The target was a stress-response A/B barrel domain-containing protein from Actinomycetota. The site was a mostly helical surface, where a hydrophobic patch of valine, leucine and tryptophan lay among charged side chains.

Target sequence: MLNHVVLMKFSDPGDAPVARDLLEGLKDRIGQIRELTVGLDTTGSALSYDLCLVTVHESADDLRGYQDHPAHLEVAGWIRPRLAARAVVDHES

The binder was a 115-residue nanobody that began as: QLQLVESGGGLVQAGGSMRLSCAASRNIDLFRMGWHRQAPGKQRELVAKIFFRRADYADSVKGRFTISRDNTKNTVYLQMNSLKVEDTAVYYCAALDLRDGKLYWGQGTQVTVSS

Backbone model:
Amino acid sequence: MLNHVVLMKFSDPGDAPVARDLLEGLKDRIGQIRELTVGLDTTGSALSYDLCLVTVHESADDLRGYQDHPAHLEVAGWIRPRLAARAVVDHES
Amino acid sequence: QLQLVESGGGLVQAGGSMRLSCAASRNIDLFRMGWHRQAPGKQRELVAKIFFRRADYADSVKGRFTISRDNTKNTVYLQMNSLKVEDTAVYYCAALDLRDGKLYWGQGTQVTVSS
């Protein structure tokens, strides 16, 4: 299983819960997602991001299919201009 | 605080159409807006909800009802077509503030569908 882990920091931290709602809505719309979790940061330290997205895929092809899906592109279009920073780790487990 | 005022309810014959409006007292851009209804003796149920580019409907109204929003007017609409006697209820506008999870309700508007 391929784990796609994304950390997001928003220019306005109040946008993180809105992004969570949008991201959680993708699970039922995109068949290439096996698991999807969204967490909001609760500690607010100097190194903290605002939101953690984890998606689990059967393969790299499924991750690519997820990222190219119209529903993902729509949500990403809302999120991307609101980000101050983004980091990604893709790992197998 | 957010106030929601519904309008457009009334009496309509089965098979007819009606449009409900919900005016919000301020900007609703980051609210998930919705319509719920409560028939006599029943629990309040979700009819439709809308945020961003996604609208969702109860199975009982799919294909007959359409939710829409005009953020420039802070207004949400419910277009109800092919009305049935079973659609008779008080209809409530709801707004969920997606930033903090706070939920707001209107006072409701009566819709009565006669056979």

Residues are numbered sequentially along each chain, without an antibody numbering scheme. All structures and outcomes were computed, and none was checked by experiment. Each mutant was built on and compared with the baseline, the best design up to that point.

## Mutant 1

The first swaps were F51W, L98N and R99L. In the binder's CDR2 loop, Phe51 had touched target Val18 and Leu22. In CDR3, Leu98 had rested against target Val18 and Asp21, while Arg99 formed salt bridges with target Asp12 and Asp15.

The mutant came out far behind in the prediction and could not be placed reliably on the target. Losing both a positive charge and a hydrophobic contact may have been responsible.

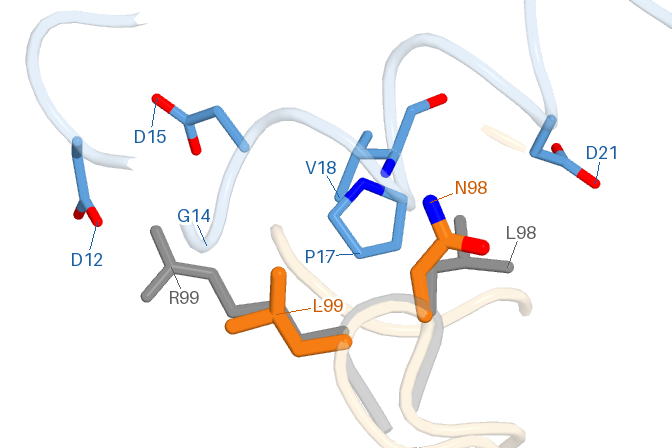
R99L and L98N are overlaid on the baseline pose near target Asp12, Asp15, Val18 and Asp21, with old side chains gray, new ones orange and target residues blue. Only one of the repeated predictions is pictured each time, with dashes for its possible hydrogen bonds; the text goes by what most predictions agree on, which may be fewer bonds.

## Mutant 2

L30T, F52L and R53S came next. Binder Leu30, in CDR1, had contacted target Val18; Phe52 had lain against target Leu22, Glu74 and Trp78; and Arg53 had leaned on that same glutamate.

The modelled interface deteriorated. No dependable pose emerged to show which of the three smaller side chains mattered.

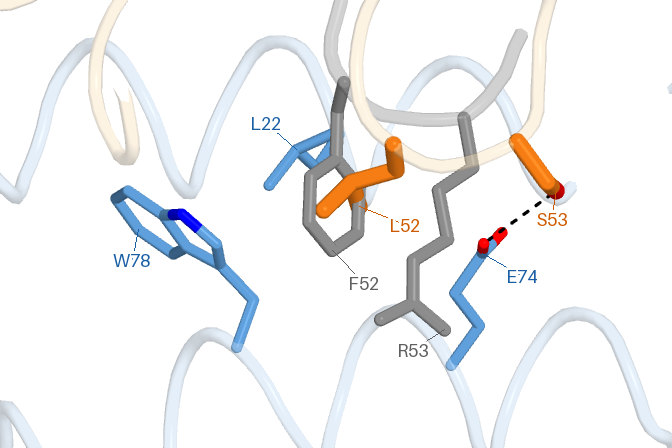
F52L and R53S are shown with target Leu22, Glu74 and Trp78.

## Mutant 3

Here L30T and R53S accompanied F51L, altering the binder's contacts with target Val18, Leu22 and Glu74.

This design was expected to be a weaker binder, and its placement was uncertain. The two swaps shared with mutant 2 were possible causes, but neither was tested alone.

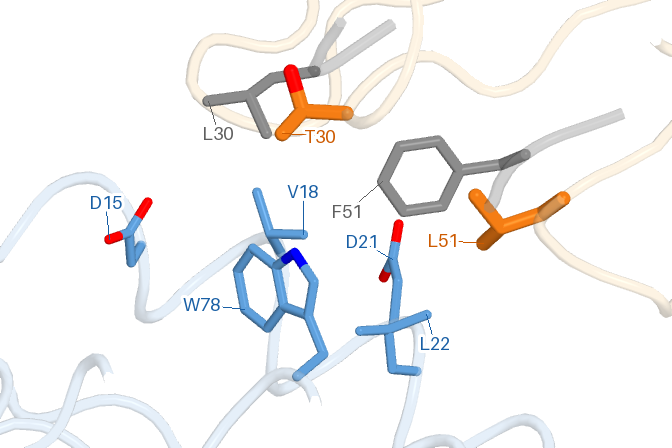
F51L and L30T appear beside target Val18, Leu22 and Trp78.

## Mutant 4

F51L and R53S, at positions facing target Val18, Leu22 and Glu74, were combined with D100T. Binder Asp100 had made no persistent contact with the target.

The modelled interface deteriorated sharply, leaving no credible pose. The known contacts did not explain the size of the loss.

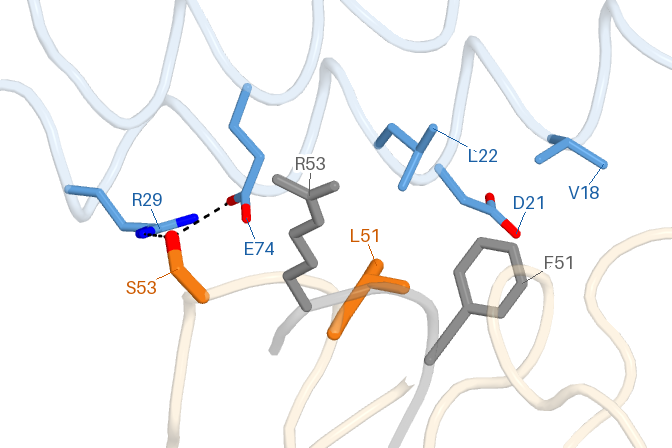
F51L and R53S are drawn with target Val18, Leu22 and Glu74.

## Mutant 5

R32N, F51I and R99Y changed all three loops. Binder Arg32 had paired with target Asp21, Phe51 had touched target Val18 and Leu22, and Arg99 had paired with target Asp12 and Asp15.

The prediction put this mutant far behind. Its contacts could not be assigned, but removing two arginines plausibly left the acidic edge of the site without partners.

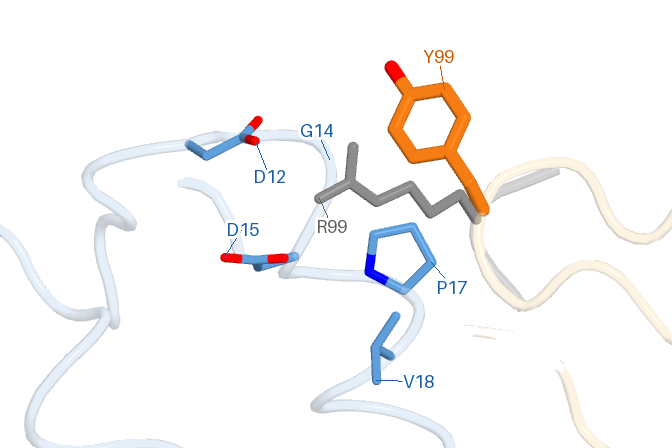
R99Y is overlaid on the baseline pose near target Asp12, Gly14 and Asp15.

## Mutant 6

F51A, F52L and R54L all lay in CDR2. Between them, the phenylalanines had covered target Val18, Leu22, Glu74 and Trp78. Binder Arg54 had hydrogen-bonded to the backbone of target Gly25 while lying against target Arg29, a like charge.

The modelled interface improved, and all three swaps entered the baseline. Ala51 only grazed target Leu22, Leu52 kept its predecessor's partners, and Leu54 met target Ala71 and Glu74. Elsewhere in the binder, Asp56 gained a salt bridge to target Arg29, Arg53 a backbone hydrogen bond with target Glu74, and Leu30 a contact with target Trp78, although Arg99 lost touch with target Gly14. Relief of charge repulsion may have let the loop settle differently, but no single swap could be credited.

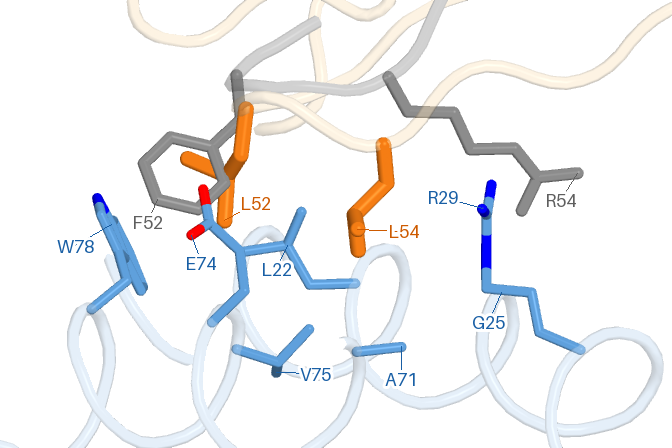
F52L and R54L are shown among target Leu22, Arg29, Ala71, Glu74 and Trp78.

## Mutant 7

The next swaps were L30F, R32H and L98Q. Both leucines had touched target Val18, and binder Arg32 had formed the salt bridge to target Asp21.

A much weaker binder was predicted, with no trustworthy pose. Histidine, shorter than arginine and mostly uncharged at neutral pH, probably could not maintain the bridge, while glutamine may have suited the valine poorly.

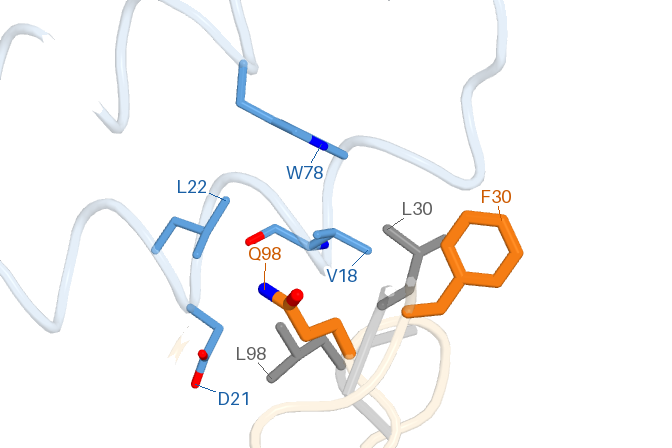
L30F and L98Q are overlaid on the baseline pose by target Val18, Asp21 and Trp78.

## Mutant 8

A51L, R53S and L54F again altered CDR2. Binder Ala51 had scarcely reached target Leu22, Arg53 had held target Glu74 through contacts that included a salt bridge, and Leu54 had touched target Ala71 and Glu74.

The mutant came out behind in the prediction. Leu51 contacted target Asp21 and Leu22, Ser53 hydrogen-bonded to target Glu74, and Phe54 spread across target Arg29, Ala71, Glu74 and Val75. The added packing may not have repaid the lost salt bridge.

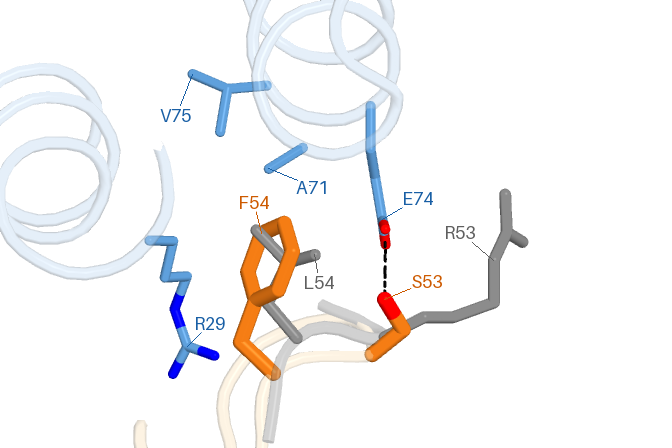
L54F and R53S appear with target Arg29, Ala71, Glu74 and Val75.

## Mutant 9

This mutant carried L54Q, A55Y and L98Y. Binder Leu54 had rested on target Ala71 and Glu74, Ala55 had brushed target Arg29, and Leu98 had met target Val18 and Asp21.

The modelled interface deteriorated greatly, and no clear pose remained. Two bulky tyrosines might have crowded the surface, while glutamine made position 54 less hydrophobic.

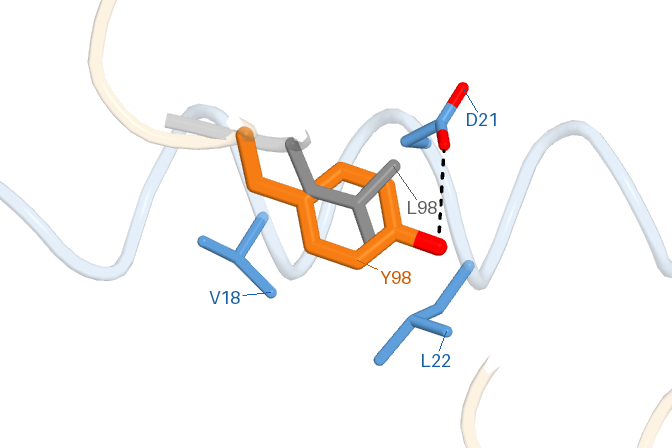
L98Y is shown beside target Val18, Asp21 and Leu22.

## Mutant 10

L54F, D56S and L98D were made together. Binder Leu54 had touched target Ala71 and Glu74, Asp56 had paired with target Arg29, and Leu98 had adjoined target Val18 and Asp21.

This combination fell far behind in the prediction. Its placement was unresolved, but the charges suggested a reason: serine could not form the salt bridge, and Asp98 would face another acid, target Asp21.

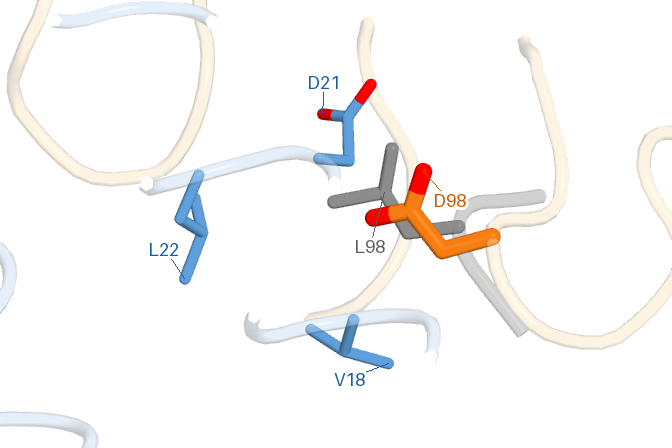
L98D is overlaid on the baseline pose near target Val18, Asp21 and Leu22.

## Mutant 11

L52N, L54F and D56Y replaced the binder leucines covering target Leu22, Ala71, Glu74 and Trp78, along with the aspartate paired to target Arg29.

The result was expected to bind much more weakly and lacked a reliable pose. Polar asparagine probably matched the hydrophobic patch poorly, and the acidic partner for target Arg29 was again missing.

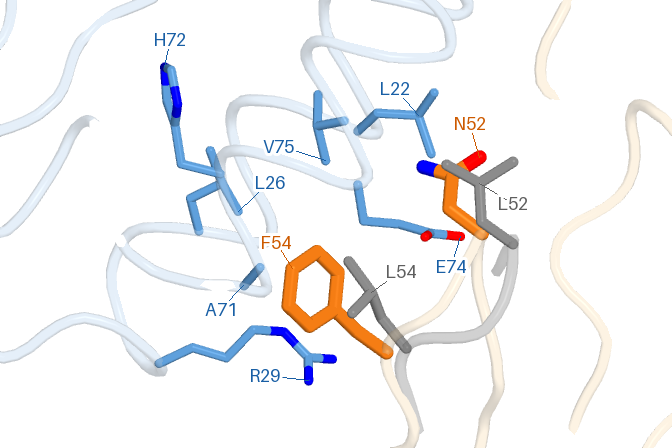
L54F and L52N are overlaid on the baseline pose by target Leu22, Arg29, Ala71 and Glu74.

## Mutant 12

The swaps here were R53K, A55D and R99N. Binder Arg53 had engaged target Glu74, Ala55 had lightly touched target Arg29, and Arg99 had bridged to target Asp15.

In the prediction, the mutant trailed by a wide margin, with no settled placement. Since lysine preserved the charge at position 53, the lost charge at 99 was a plausible, though unisolated, cause.

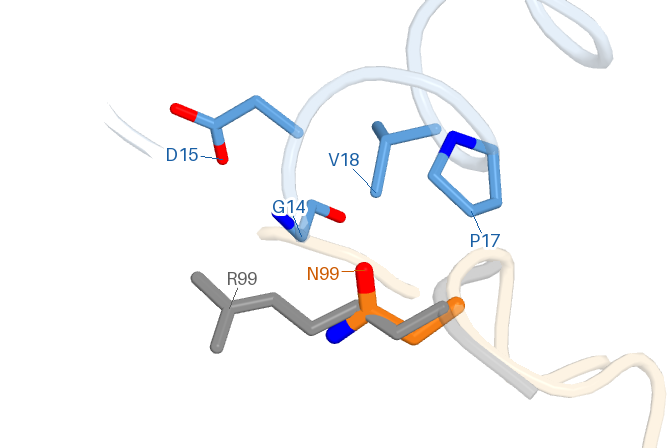
R99N is drawn with target Gly14, Asp15, Pro17 and Val18.

## Mutant 13

R32H, L54Y and R99F introduced three rings. The binder arginines had paired with target Asp21 and Asp15, and the leucine had contacted target Ala71 and Glu74.

The modelled interface deteriorated severely, and new contacts could not be read. As in mutant 5, the loss of both arginines offered a likely explanation.

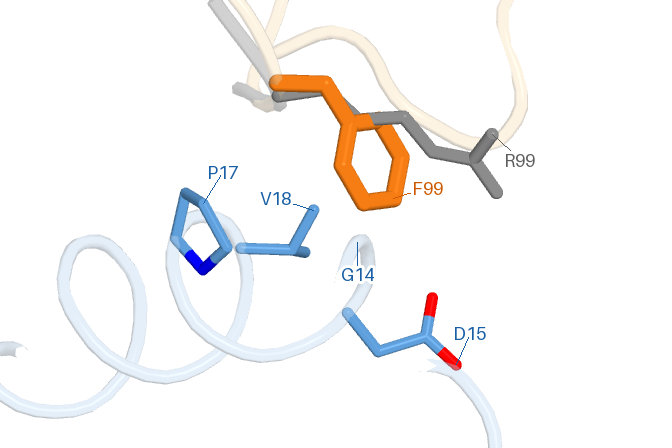
R99F is overlaid on the baseline pose near target Gly14, Asp15 and Val18.

## Mutant 14

D29E and L30T in CDR1 were joined by G101Q in CDR3. Binder Leu30 had touched target Val18 and Trp78, whereas Asp29 and Gly101 had no consistent partners.

The mutant came out ahead in the prediction and became the baseline. Binder Glu29 formed a hydrogen bond to target Trp78 and a salt bridge with target Arg82. Thr30 kept only the contact with target Val18, Gln101 skimmed target Arg20, and Arg99 regained target Gly14. Glutamate's extra methylene may have supplied the necessary reach, although the other swaps could also have contributed.

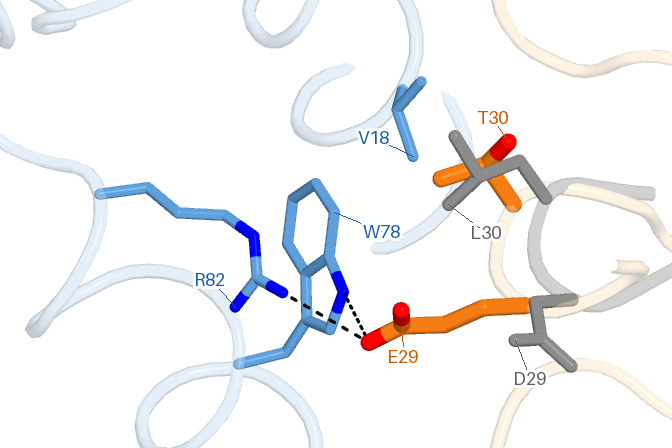
L30T and D29E are shown with target Val18, Trp78 and Arg82.

## Mutant 15

L52V, A55R and L98I followed. Binder Leu52 had nestled among target Leu22, Glu74, Val75 and Trp78, Ala55 had just reached target Arg29, and Leu98 had lain on target Val18 and Asp21.

Predicted binding was much weaker, and the pose was uncertain. Arg55 may have been repelled by target Arg29, or the beta-branched valine and isoleucine may have fitted less well than leucine.

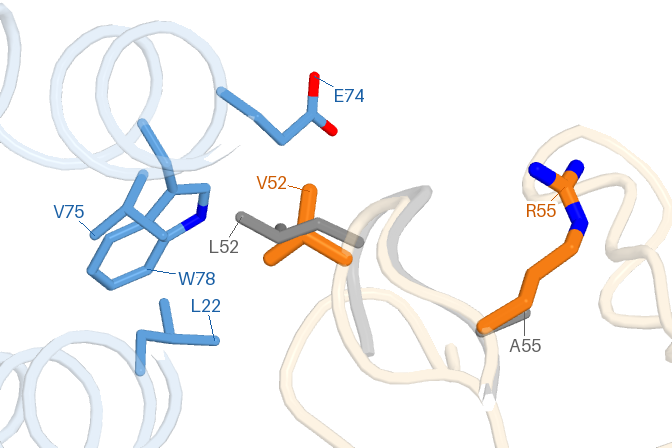
L52V and A55R are overlaid on the baseline pose by target Leu22, Glu74, Val75 and Trp78.

## Mutant 16

This mutant combined T30Y, L52N and L54D. Binder Thr30 had touched target Val18, Leu52 had occupied the patch around target Leu22 and Trp78, and Leu54 had contacted target Arg29, Ala71 and Glu74.

It came out far behind in the prediction, without a convincing pose. Two polar replacements probably removed hydrophobic packing, and Asp54 may also have been repelled by target Glu74.

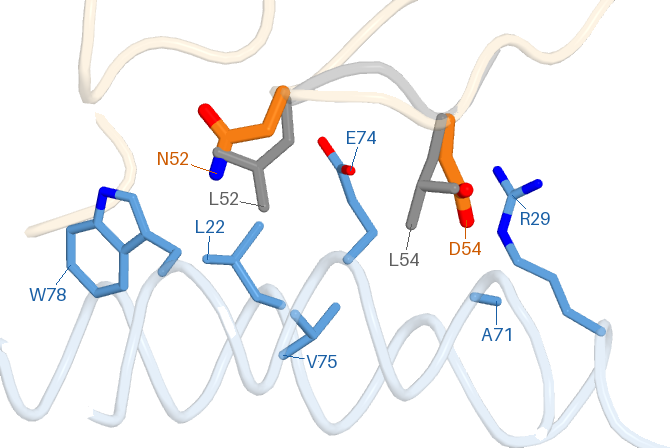
L52N and L54D are overlaid on the baseline pose among target Leu22, Arg29, Glu74 and Trp78.

## What the predictions favored

The best design was mutant 14, which carried D29E, L30T, F51A, F52L, R54L and G101Q. It came out far ahead of the starting nanobody in the prediction, although its interface was modelled with only moderate confidence.

Final sequence: QLQLVESGGGLVQAGGSMRLSCAASRNIETFRMGWHRQAPGKQRELVAKIALRLADYADSVKGRFTISRDNTKNTVYLQMNSLKVEDTAVYYCAALDLRDQKLYWGQGTQVTVSS

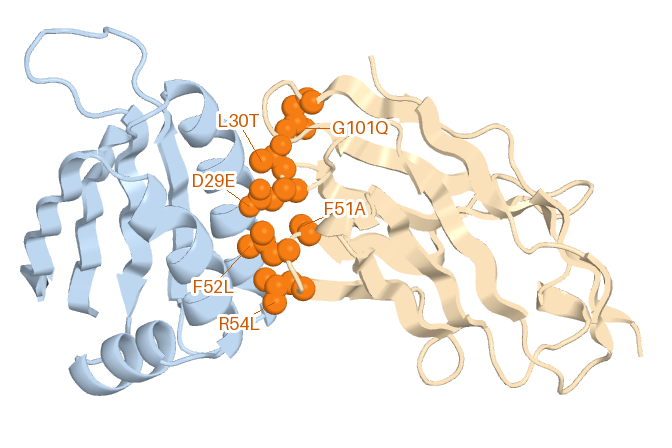
The whole final complex is shown with the target pale blue, the binder pale orange and side chains that differ from the start as orange spheres.

Because swaps always came in threes, preferences at single positions remained inferences. The predictions favored a hydrophobic center of binder leucines: Leu52 against target Leu22, Val75 and Trp78, Leu54 against target Ala71 and Glu74, and Leu98 against target Val18. Small side chains sufficed at binder positions 30 and 51.

Around that center, they favored complementary charges: binder Arg32 for target Asp21, Arg99 for target Asp12 and Asp15, Arg53 beside target Glu74, Asp56 for target Arg29, and Glu29 for target Arg82. They disfavored combinations that removed charged partners, put polar side chains in place of the central leucines, or brought a like charge up to target Asp21, Arg29 or Glu74.